# Fitting a Minibinder to an Anti-Sigma Factor Antagonist

How can a small protein cover exposed leucines and a phenylalanine while satisfying the hydroxyls, backbone groups and charges scattered among them? That was the problem posed by the helices and loops of this site on an anti-sigma factor antagonist. Burying hydrocarbon is generally favorable, but a polar group stripped of water needs a new partner.

The target sequence: MRDTASKLDPTPVPPNVHSHLRVEVRSEPRATVLAVSGELDLASSPALEEALERVRESDPATLILDLRELVFIDSTGLSVLVKADQRARETGKRFGLVNGPSQVQRLLVLTGLTERLTMADTPEELLSGD

The starting binder, 82 residues long: SNEDLIWNAIVAIYKDGSIYVLILDKDGNIVKYESGLTLDEAIKVVKDVMDEYDLKILEIIEYGNGKPGVKIFPIKLIPKNQ

A model of the two together, with the target as the first chain:
Amino acid sequence: MRDTASKLDPTPVPPNVHSHLRVEVRSEPRATVLAVSGELDLASSPALEEALERVRESDPATLILDLRELVFIDSTGLSVLVKADQRARETGKRFGLVNGPSQVQRLLVLTGLTERLTMADTPEELLSGD
Amino acid sequence: SNEDLIWNAIVAIYKDGSIYVLILDKDGNIVKYESGLTLDEAIKVVKDVMDEYDLKILEIIEYGNGKPGVKIFPIKLIPKNQ
């Protein structure tokens, strides 16, 4: 009568029906990499923030957010990127982004964020200046 | 140069009329972040920051993106007394 609930809380956390965002976490020798695909907006930003919070449990010295599969970002998504960068600076950790497709990159240029954020075309480039 | 003085407001307008505003200072720090606004509310948010920090609009950019149903407008703001 029990034990079929080993996924203990089947209480519906509603699927994030507004989120077409996937965050894949890869632990690599020199960095934790979060690969973000889909759309980063108001509906999906909590998913990225939750992934970032979970990564904090392992306290990586270097965190890389890989935007190569990101097809859309808005002001809410930009705020998540800025907050992640601020937290890294406040805690003495490194944070970098792998450049996304041209439309995403253009928005970062137009908003001045490419002058504040650490960005490169590959994860290896973010690590090679060490 | 004037580039060092520019603040950036990023306004996103969705097809349902809801509006999201992010305002960054010249150093890229978040000054304001508001979501789910009506047009009148979004105008007020931007105008209140402009009044508080004595800013004027330098340029409004139409940024296409590729997602149907949303338009994004980067707005460059600059101190009135440059």

The binder laid a beta sheet and its loops across the site. Each trial made one or two swaps in the best design so far, the incumbent, and was compared with it. All structures and binding outcomes here were computational estimates, and none was measured.

## Trial 1: Y20A+Y63F

Predicted affinity for Y20A+Y63F went up sharply, and the pair was carried forward. On the binder's second strand, Tyr20 had rested on target Leu42, whereas Ala20 only grazed target Ser75 and Thr76. In a binder loop, Tyr63 had touched target Leu107 and hydrogen-bonded to the backbone of Gln103. Phe63 gave up that bond but lay against target Arg106, Leu107 and Leu110.

Binder Tyr14 and Gly28 also gained hydrogen bonds, to target Thr76 and Arg116 respectively. The sheet may have settled more closely, though neither swap could be credited alone.

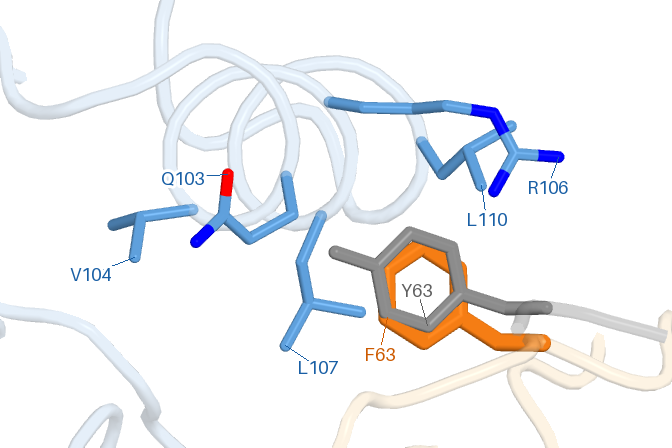
Y63F, with the old side chain in gray, the new in orange, and target residues including Arg106, Leu107 and Leu110 in blue. The close-ups each come from a single predicted structure, whose polar contacts are dashed; only those that persist from model to model count as bonds in the text.

## Trial 2: G64D

It seemed that G64D, placed in the incumbent, was highly unfavorable to predicted binding, and it was dropped. The binder's loop residue Gly64 had no lasting target contact, and the variant could not be placed reliably. Contacts therefore offered no explanation, although glycine permits backbone angles that this loop may have needed.

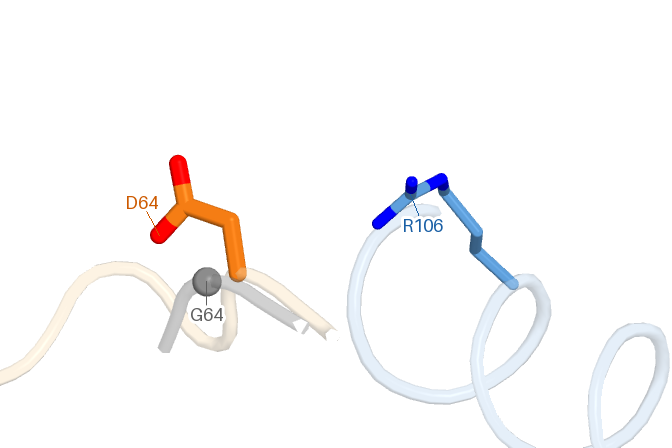
G64D laid onto the earlier design's pose, near target Arg106.

## Trial 3: I10R

Consider I10R, which worsened modelled binding severely and was set aside. On the binder's first strand, Ile10 had nestled among target Ser75, Leu78 and Thr111. With arginine, no trustworthy arrangement of the complex emerged. A long, charged side chain was probably hard to accommodate where a compact hydrocarbon had fitted.

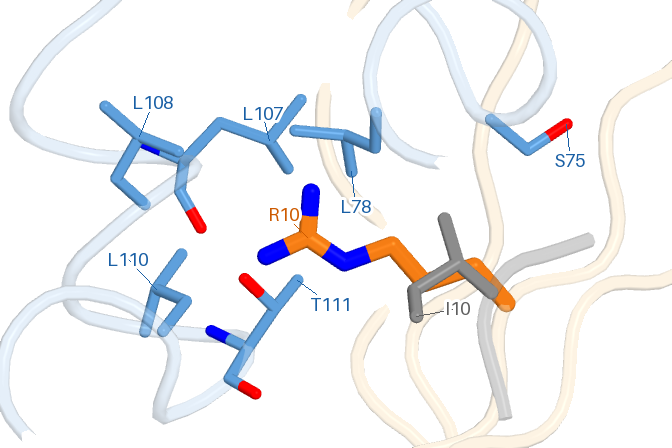
I10R superimposed on the earlier design's pose, with target residues including Ser75, Leu78 and Thr111.

## Trial 4: L22P

Next came L22P, and the computed verdict was a badly impaired binder. Leu22, on the binder's second strand, had covered target Ser75, Leu78 and Ser79, while proline reached only Ser75. Binder Tyr33, Ile72 and Lys76 lost contacts too. Proline lacks a backbone NH for strand pairing, so a distorted sheet may explain the spread. Leucine stayed.

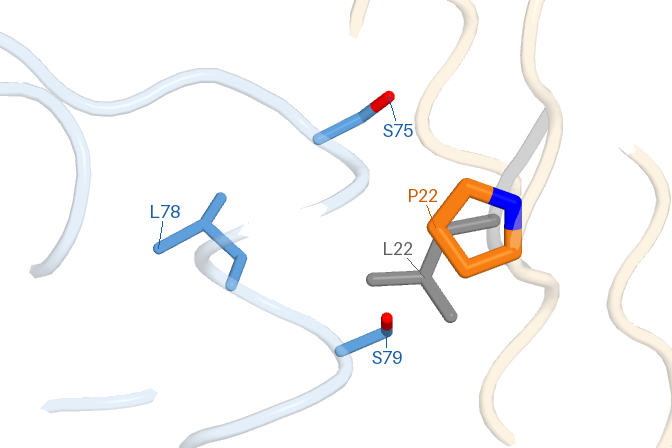
L22P beside target Ser75, Leu78 and Ser79.

## Trial 5: K67M+V70F

The verdict on K67M+V70F was greatly reduced predicted binding, so both loop swaps were discarded. Binder Lys67 had formed salt bridges with target Glu39 and Asp41 and leaned on Phe72. Neutral methionine lost the bridges and merely brushed that ring. Binder position 70 touched target Phe72 as either valine or phenylalanine. Lost charge, lost packing or added bulk could each have contributed.

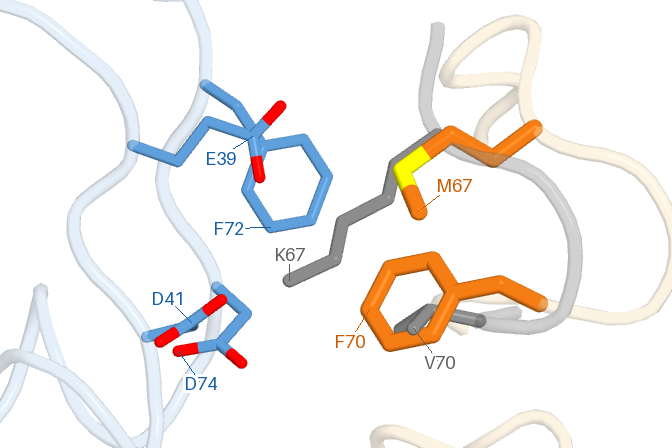
K67M+V70F with target Glu39, Asp41, Phe72 and Asp74.

## Trial 6: P74I

Predicted affinity for P74I rose substantially, making this variant the incumbent. Pro74, on the binder's fifth strand, had scarcely reached target Leu107, but isoleucine packed against Leu107, Leu110 and Thr111. A branched hydrocarbon plausibly suited both the strand and this greasy helical patch. Elsewhere, the backbone of binder Ala20 gained a hydrogen bond to target Ser75, while binder Gly28 lost its bond to target Arg116.

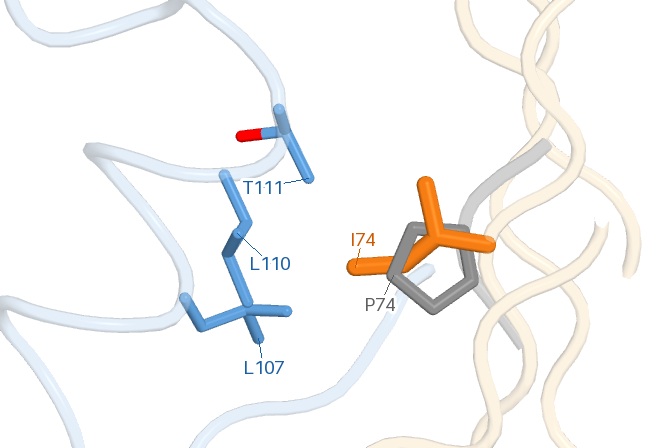
P74I facing target Leu107, Leu110 and Thr111.

## Trial 7: Y33N+K67Y

Y33N+K67Y seemed inconsequential for modelled binding, and the incumbent stood. On the binder's third strand, Tyr33 had hydrogen-bonded to target Thr76 and covered Thr76 and Ser79, whereas asparagine only skimmed Ser79 and Lys83. Binder Tyr67 kept the packing against target Glu39 and Phe72 without the salt bridges. Those bridges thus looked dispensable in this setting, though one swap could have masked the other.

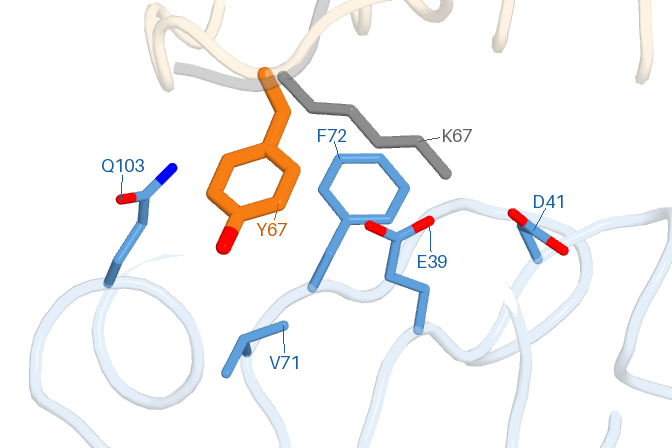
K67Y with target residues including Glu39, Asp41 and Phe72.

## Trial 8: L24F+N65M

Take L24F+N65M, which weakened predicted binding greatly and was not kept. On the binder's second strand, Phe24 retained leucine's contact with target Leu113 and added Thr111. In the loop, binder Asn65 had touched target Phe72, but methionine lay against Gln103 instead. Binder Asn29 also lost a hydrogen bond to target Arg116. The larger side chains may have disturbed the fit, but the blame could not be divided.

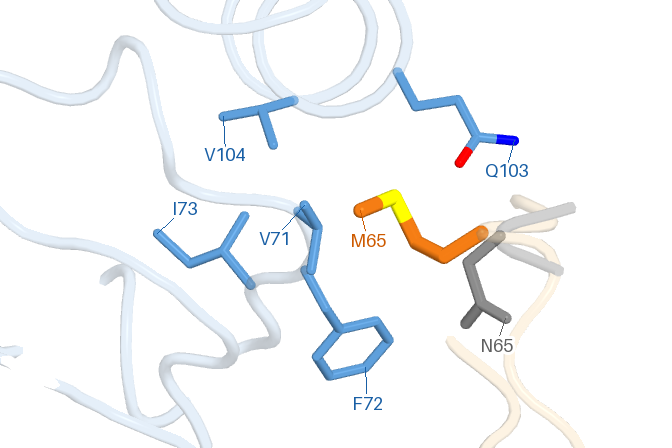
N65M among target residues including Phe72 and Gln103.

## Trial 9: N8L

For N8L, the prediction was a much poorer binder, so asparagine remained. On the binder's first strand, Asn8 had both touched target Thr111 and hydrogen-bonded to its backbone. Leucine preserved only the packing, and the bond from binder Lys76 to the backbone of target Leu110 also vanished. Hydrocarbon here probably left target backbone groups without partners.

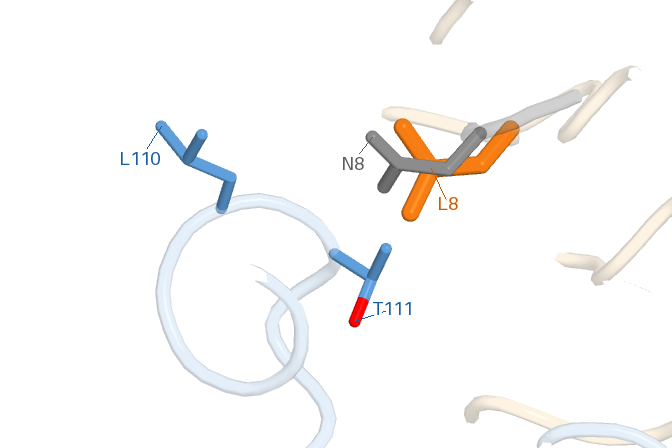
N8L next to target Leu110 and Thr111.

## Trial 10: L22F+I72V

The computed verdict on L22F+I72V was far weaker binding, and neither swap survived. Binder Phe22 still met target Leu78 and Ser79 but traded Ser75 for Val82, and binder Ala20 lost its bond to that serine. On the fifth strand, binder Ile72 had pressed against target Phe72, Asp74 and Leu107, while the shorter valine hardly reached the last two. Crowding at one position, a gap at the other, or both could have been responsible.

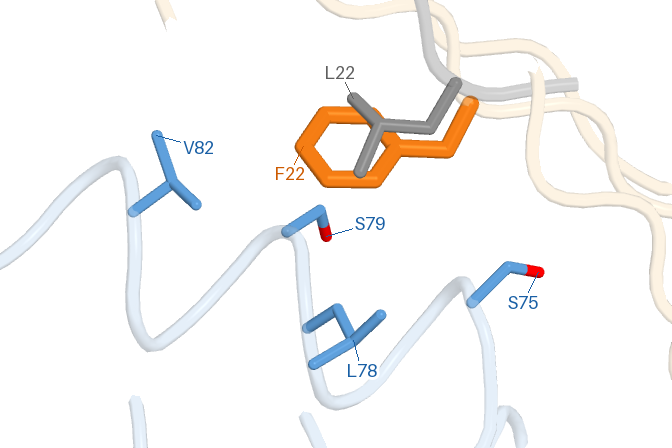
L22F with target Ser75, Leu78, Ser79 and Val82.

## Trial 11: F63W

Predicted affinity for F63W stayed about the same, and the incumbent kept phenylalanine. Either ring in this binder loop contacted target Gln103, Arg106, Leu107 and Leu110. Binder Ile61 gained packing, while binder Asn65 and Ile72 lost some. The site apparently had room for a larger aromatic without rewarding it.

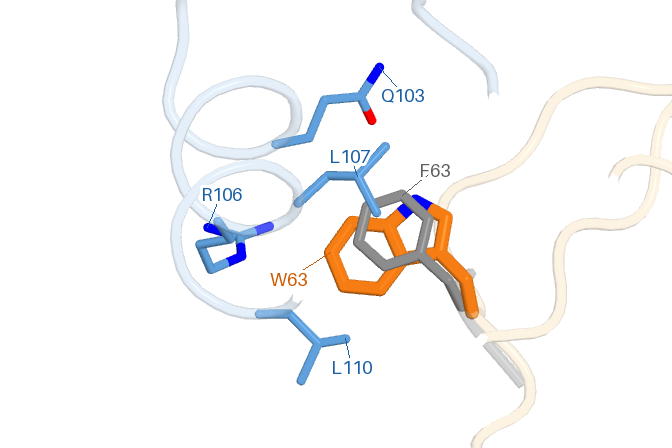
F63W against target Gln103, Arg106, Leu107 and Leu110.

## Trial 12: L24K

In the incumbent, L24K appeared very unfavorable to computed binding, and it was rejected. Like leucine, lysine on the binder's second strand touched target Leu113, and it even added a hydrogen bond to the backbone of Thr111. The contacts alone did not explain the loss. Perhaps pulling a charge out of water cost more than the bond repaid.

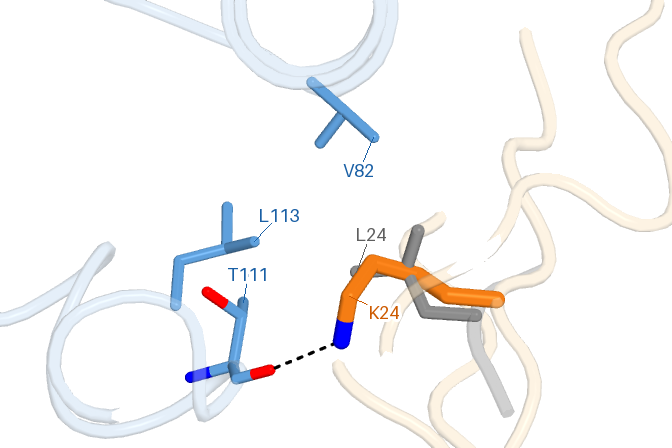
L24K near target Val82, Thr111 and Leu113.

## Trial 13: I10L

Now consider I10L, which worsened predicted binding and was left behind. Both isomers on the binder's first strand met target Ser75, Leu78 and Thr111, so the contacts did not distinguish them. Isoleucine branches closer to the backbone and favors strands. Together with the arginine result, this suggested that shape mattered as well as hydrophobicity.

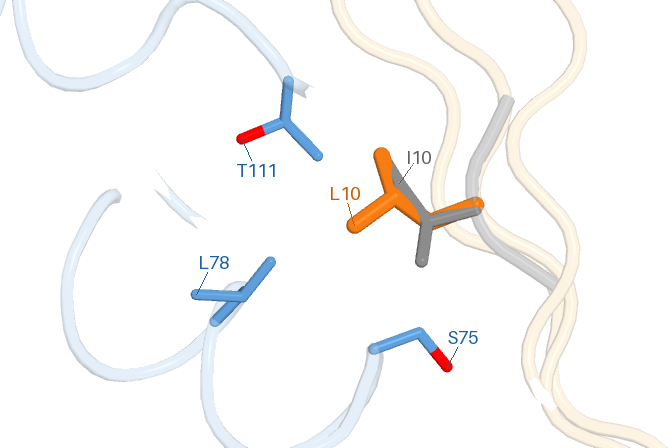
I10L amid target Ser75, Leu78 and Thr111.

## Trial 14: K76I

The K76I variant came out as an impaired binder in the modelling, so lysine was retained. On the binder's fifth strand, Lys76 had hydrogen-bonded to the backbone of target Leu110, whereas isoleucine made no persistent contact. The position seemed to call for both reach and a hydrogen-bond donor.

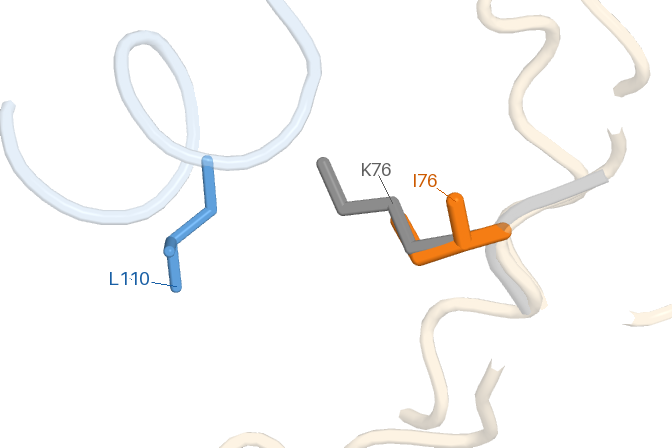
K76I alongside target Leu110.

## Trial 15: A12T

The verdict on A12T was improved predicted binding, and the swap joined the incumbent. Ala12, on the binder's first strand, had simply touched target Asp74. Threonine kept that contact and hydrogen-bonded to both the backbone and side chain of target Ser75, so its hydroxyl probably satisfied polar groups already close by.

Binder Tyr14 and Ser35 also gained contacts with target Leu42, and binder Gly28 recovered its bond to target Arg116, although binder Ile72 lost touch with target Leu107.

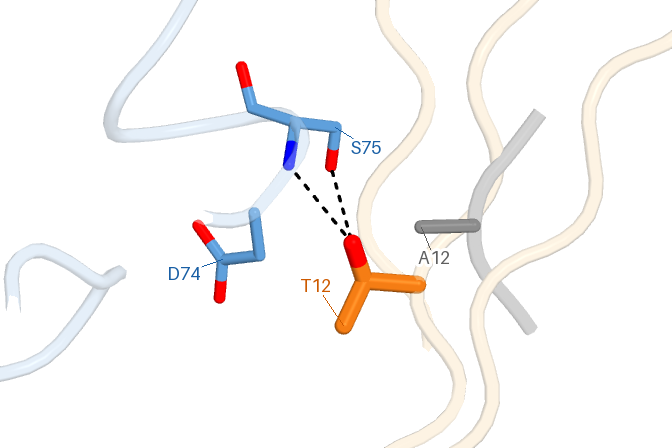
A12T beside target Asp74 and Ser75.

## Trial 16: S35W

Expected affinity for S35W was essentially unchanged, and serine stayed. Both residues, on the binder's third strand, rested against target Leu42. Target Thr76 exchanged a hydrogen bond with binder Tyr33 for one with binder Tyr14, and binder Gly28 released target Arg116. The big ring found no additional partner, which may be why it brought no net gain.

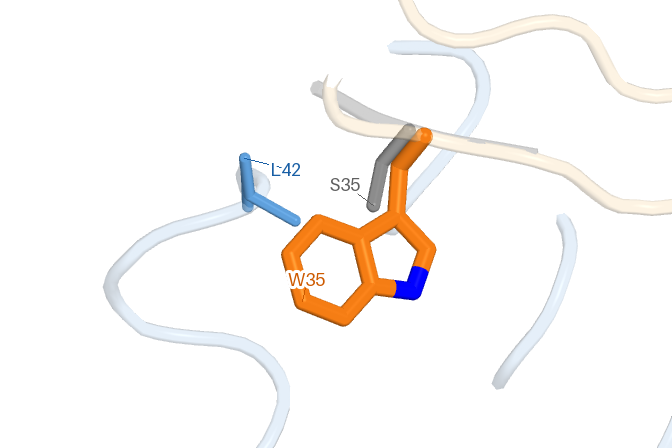
S35W with target Leu42.

## Trial 17: S1D

It seemed that S1D made no appreciable difference to predicted binding, and it was not adopted. Neither serine nor aspartate at the binder's amino terminus engaged the target consistently, so the added charge presumably faced water.

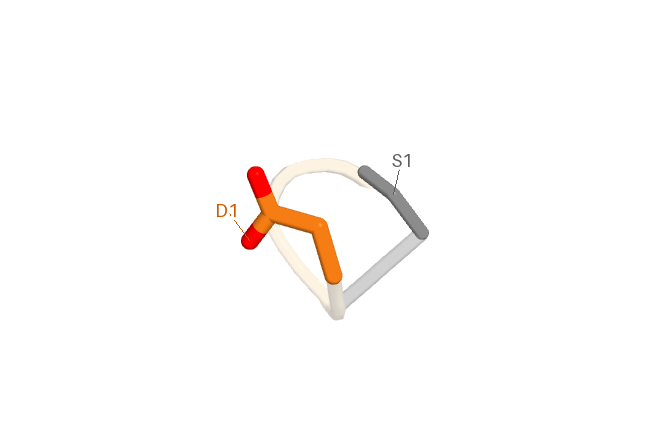
S1D, with no target residue close enough to be drawn.

## Trial 18: N8D

Consider N8D, which lowered modelled affinity and left the incumbent in place. Aspartate on the binder's first strand still touched target Thr111 but lost the hydrogen bond to its backbone, and binder Gly28 and Ser35 lost contacts as well. Aspartate resembles asparagine in shape, yet its charged side chain, like leucine's hydrocarbon, cannot donate a hydrogen bond. Both variants pointed to the amide donor as the useful feature.

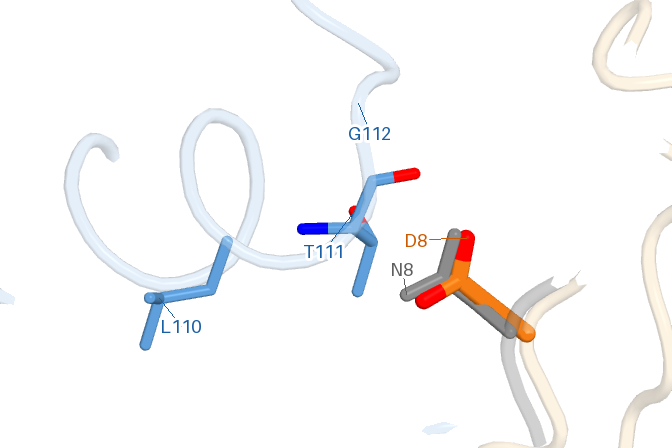
N8D near target Leu110, Thr111 and Gly112.

## The overall best design and what this target wants

The best design carried A12T+Y20A+Y63F+P74I. It had a confidently modelled interface and was predicted to bind far better than the start.

Its sequence: SNEDLIWNAIVTIYKDGSIAVLILDKDGNIVKYESGLTLDEAIKVVKDVMDEYDLKILEIIEFGNGKPGVKIFIIKLIPKNQ

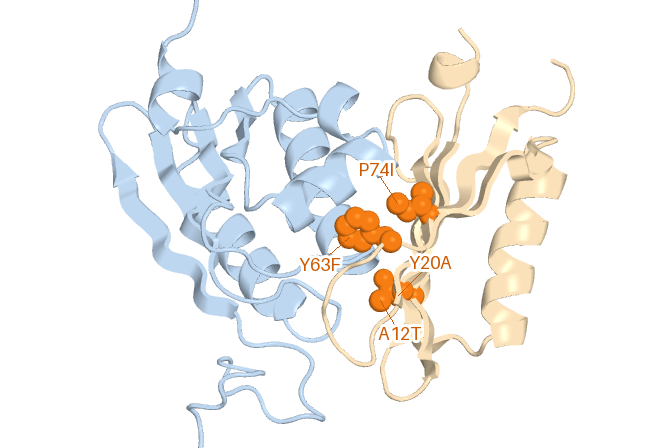
The final complex, with the target in pale blue, the binder in pale orange, and the side chains changed by A12T+Y20A+Y63F+P74I as orange spheres.

The predictions favored a closely fitted hydrophobic center. Binder Ile10 and Leu22 covered target Leu78, and binder Leu24 met target Leu113. Binder Ile74 and an aromatic at position 63, either phenylalanine or tryptophan, covered target Leu107 and Leu110. A small residue at binder position 20 accompanied this arrangement, though its contribution was never isolated.

Around that center, the predictions favored hydrogen bonds to the target's backbone: an amide at binder position 8 for target Thr111, a threonine hydroxyl at binder position 12 for target Ser75, and a lysine at binder position 76 for target Leu110.

They disfavored positive charge at binder positions 10 and 24, proline at strand positions 22 and 74, aspartate in place of Gly64, and removal of those donors. Phenylalanine at binder position 22, 24 or 70 was also suspect, though tested only in paired swaps. Extra bulk at binder position 35 and negative charge at the amino terminus were tolerated but offered no predicted benefit.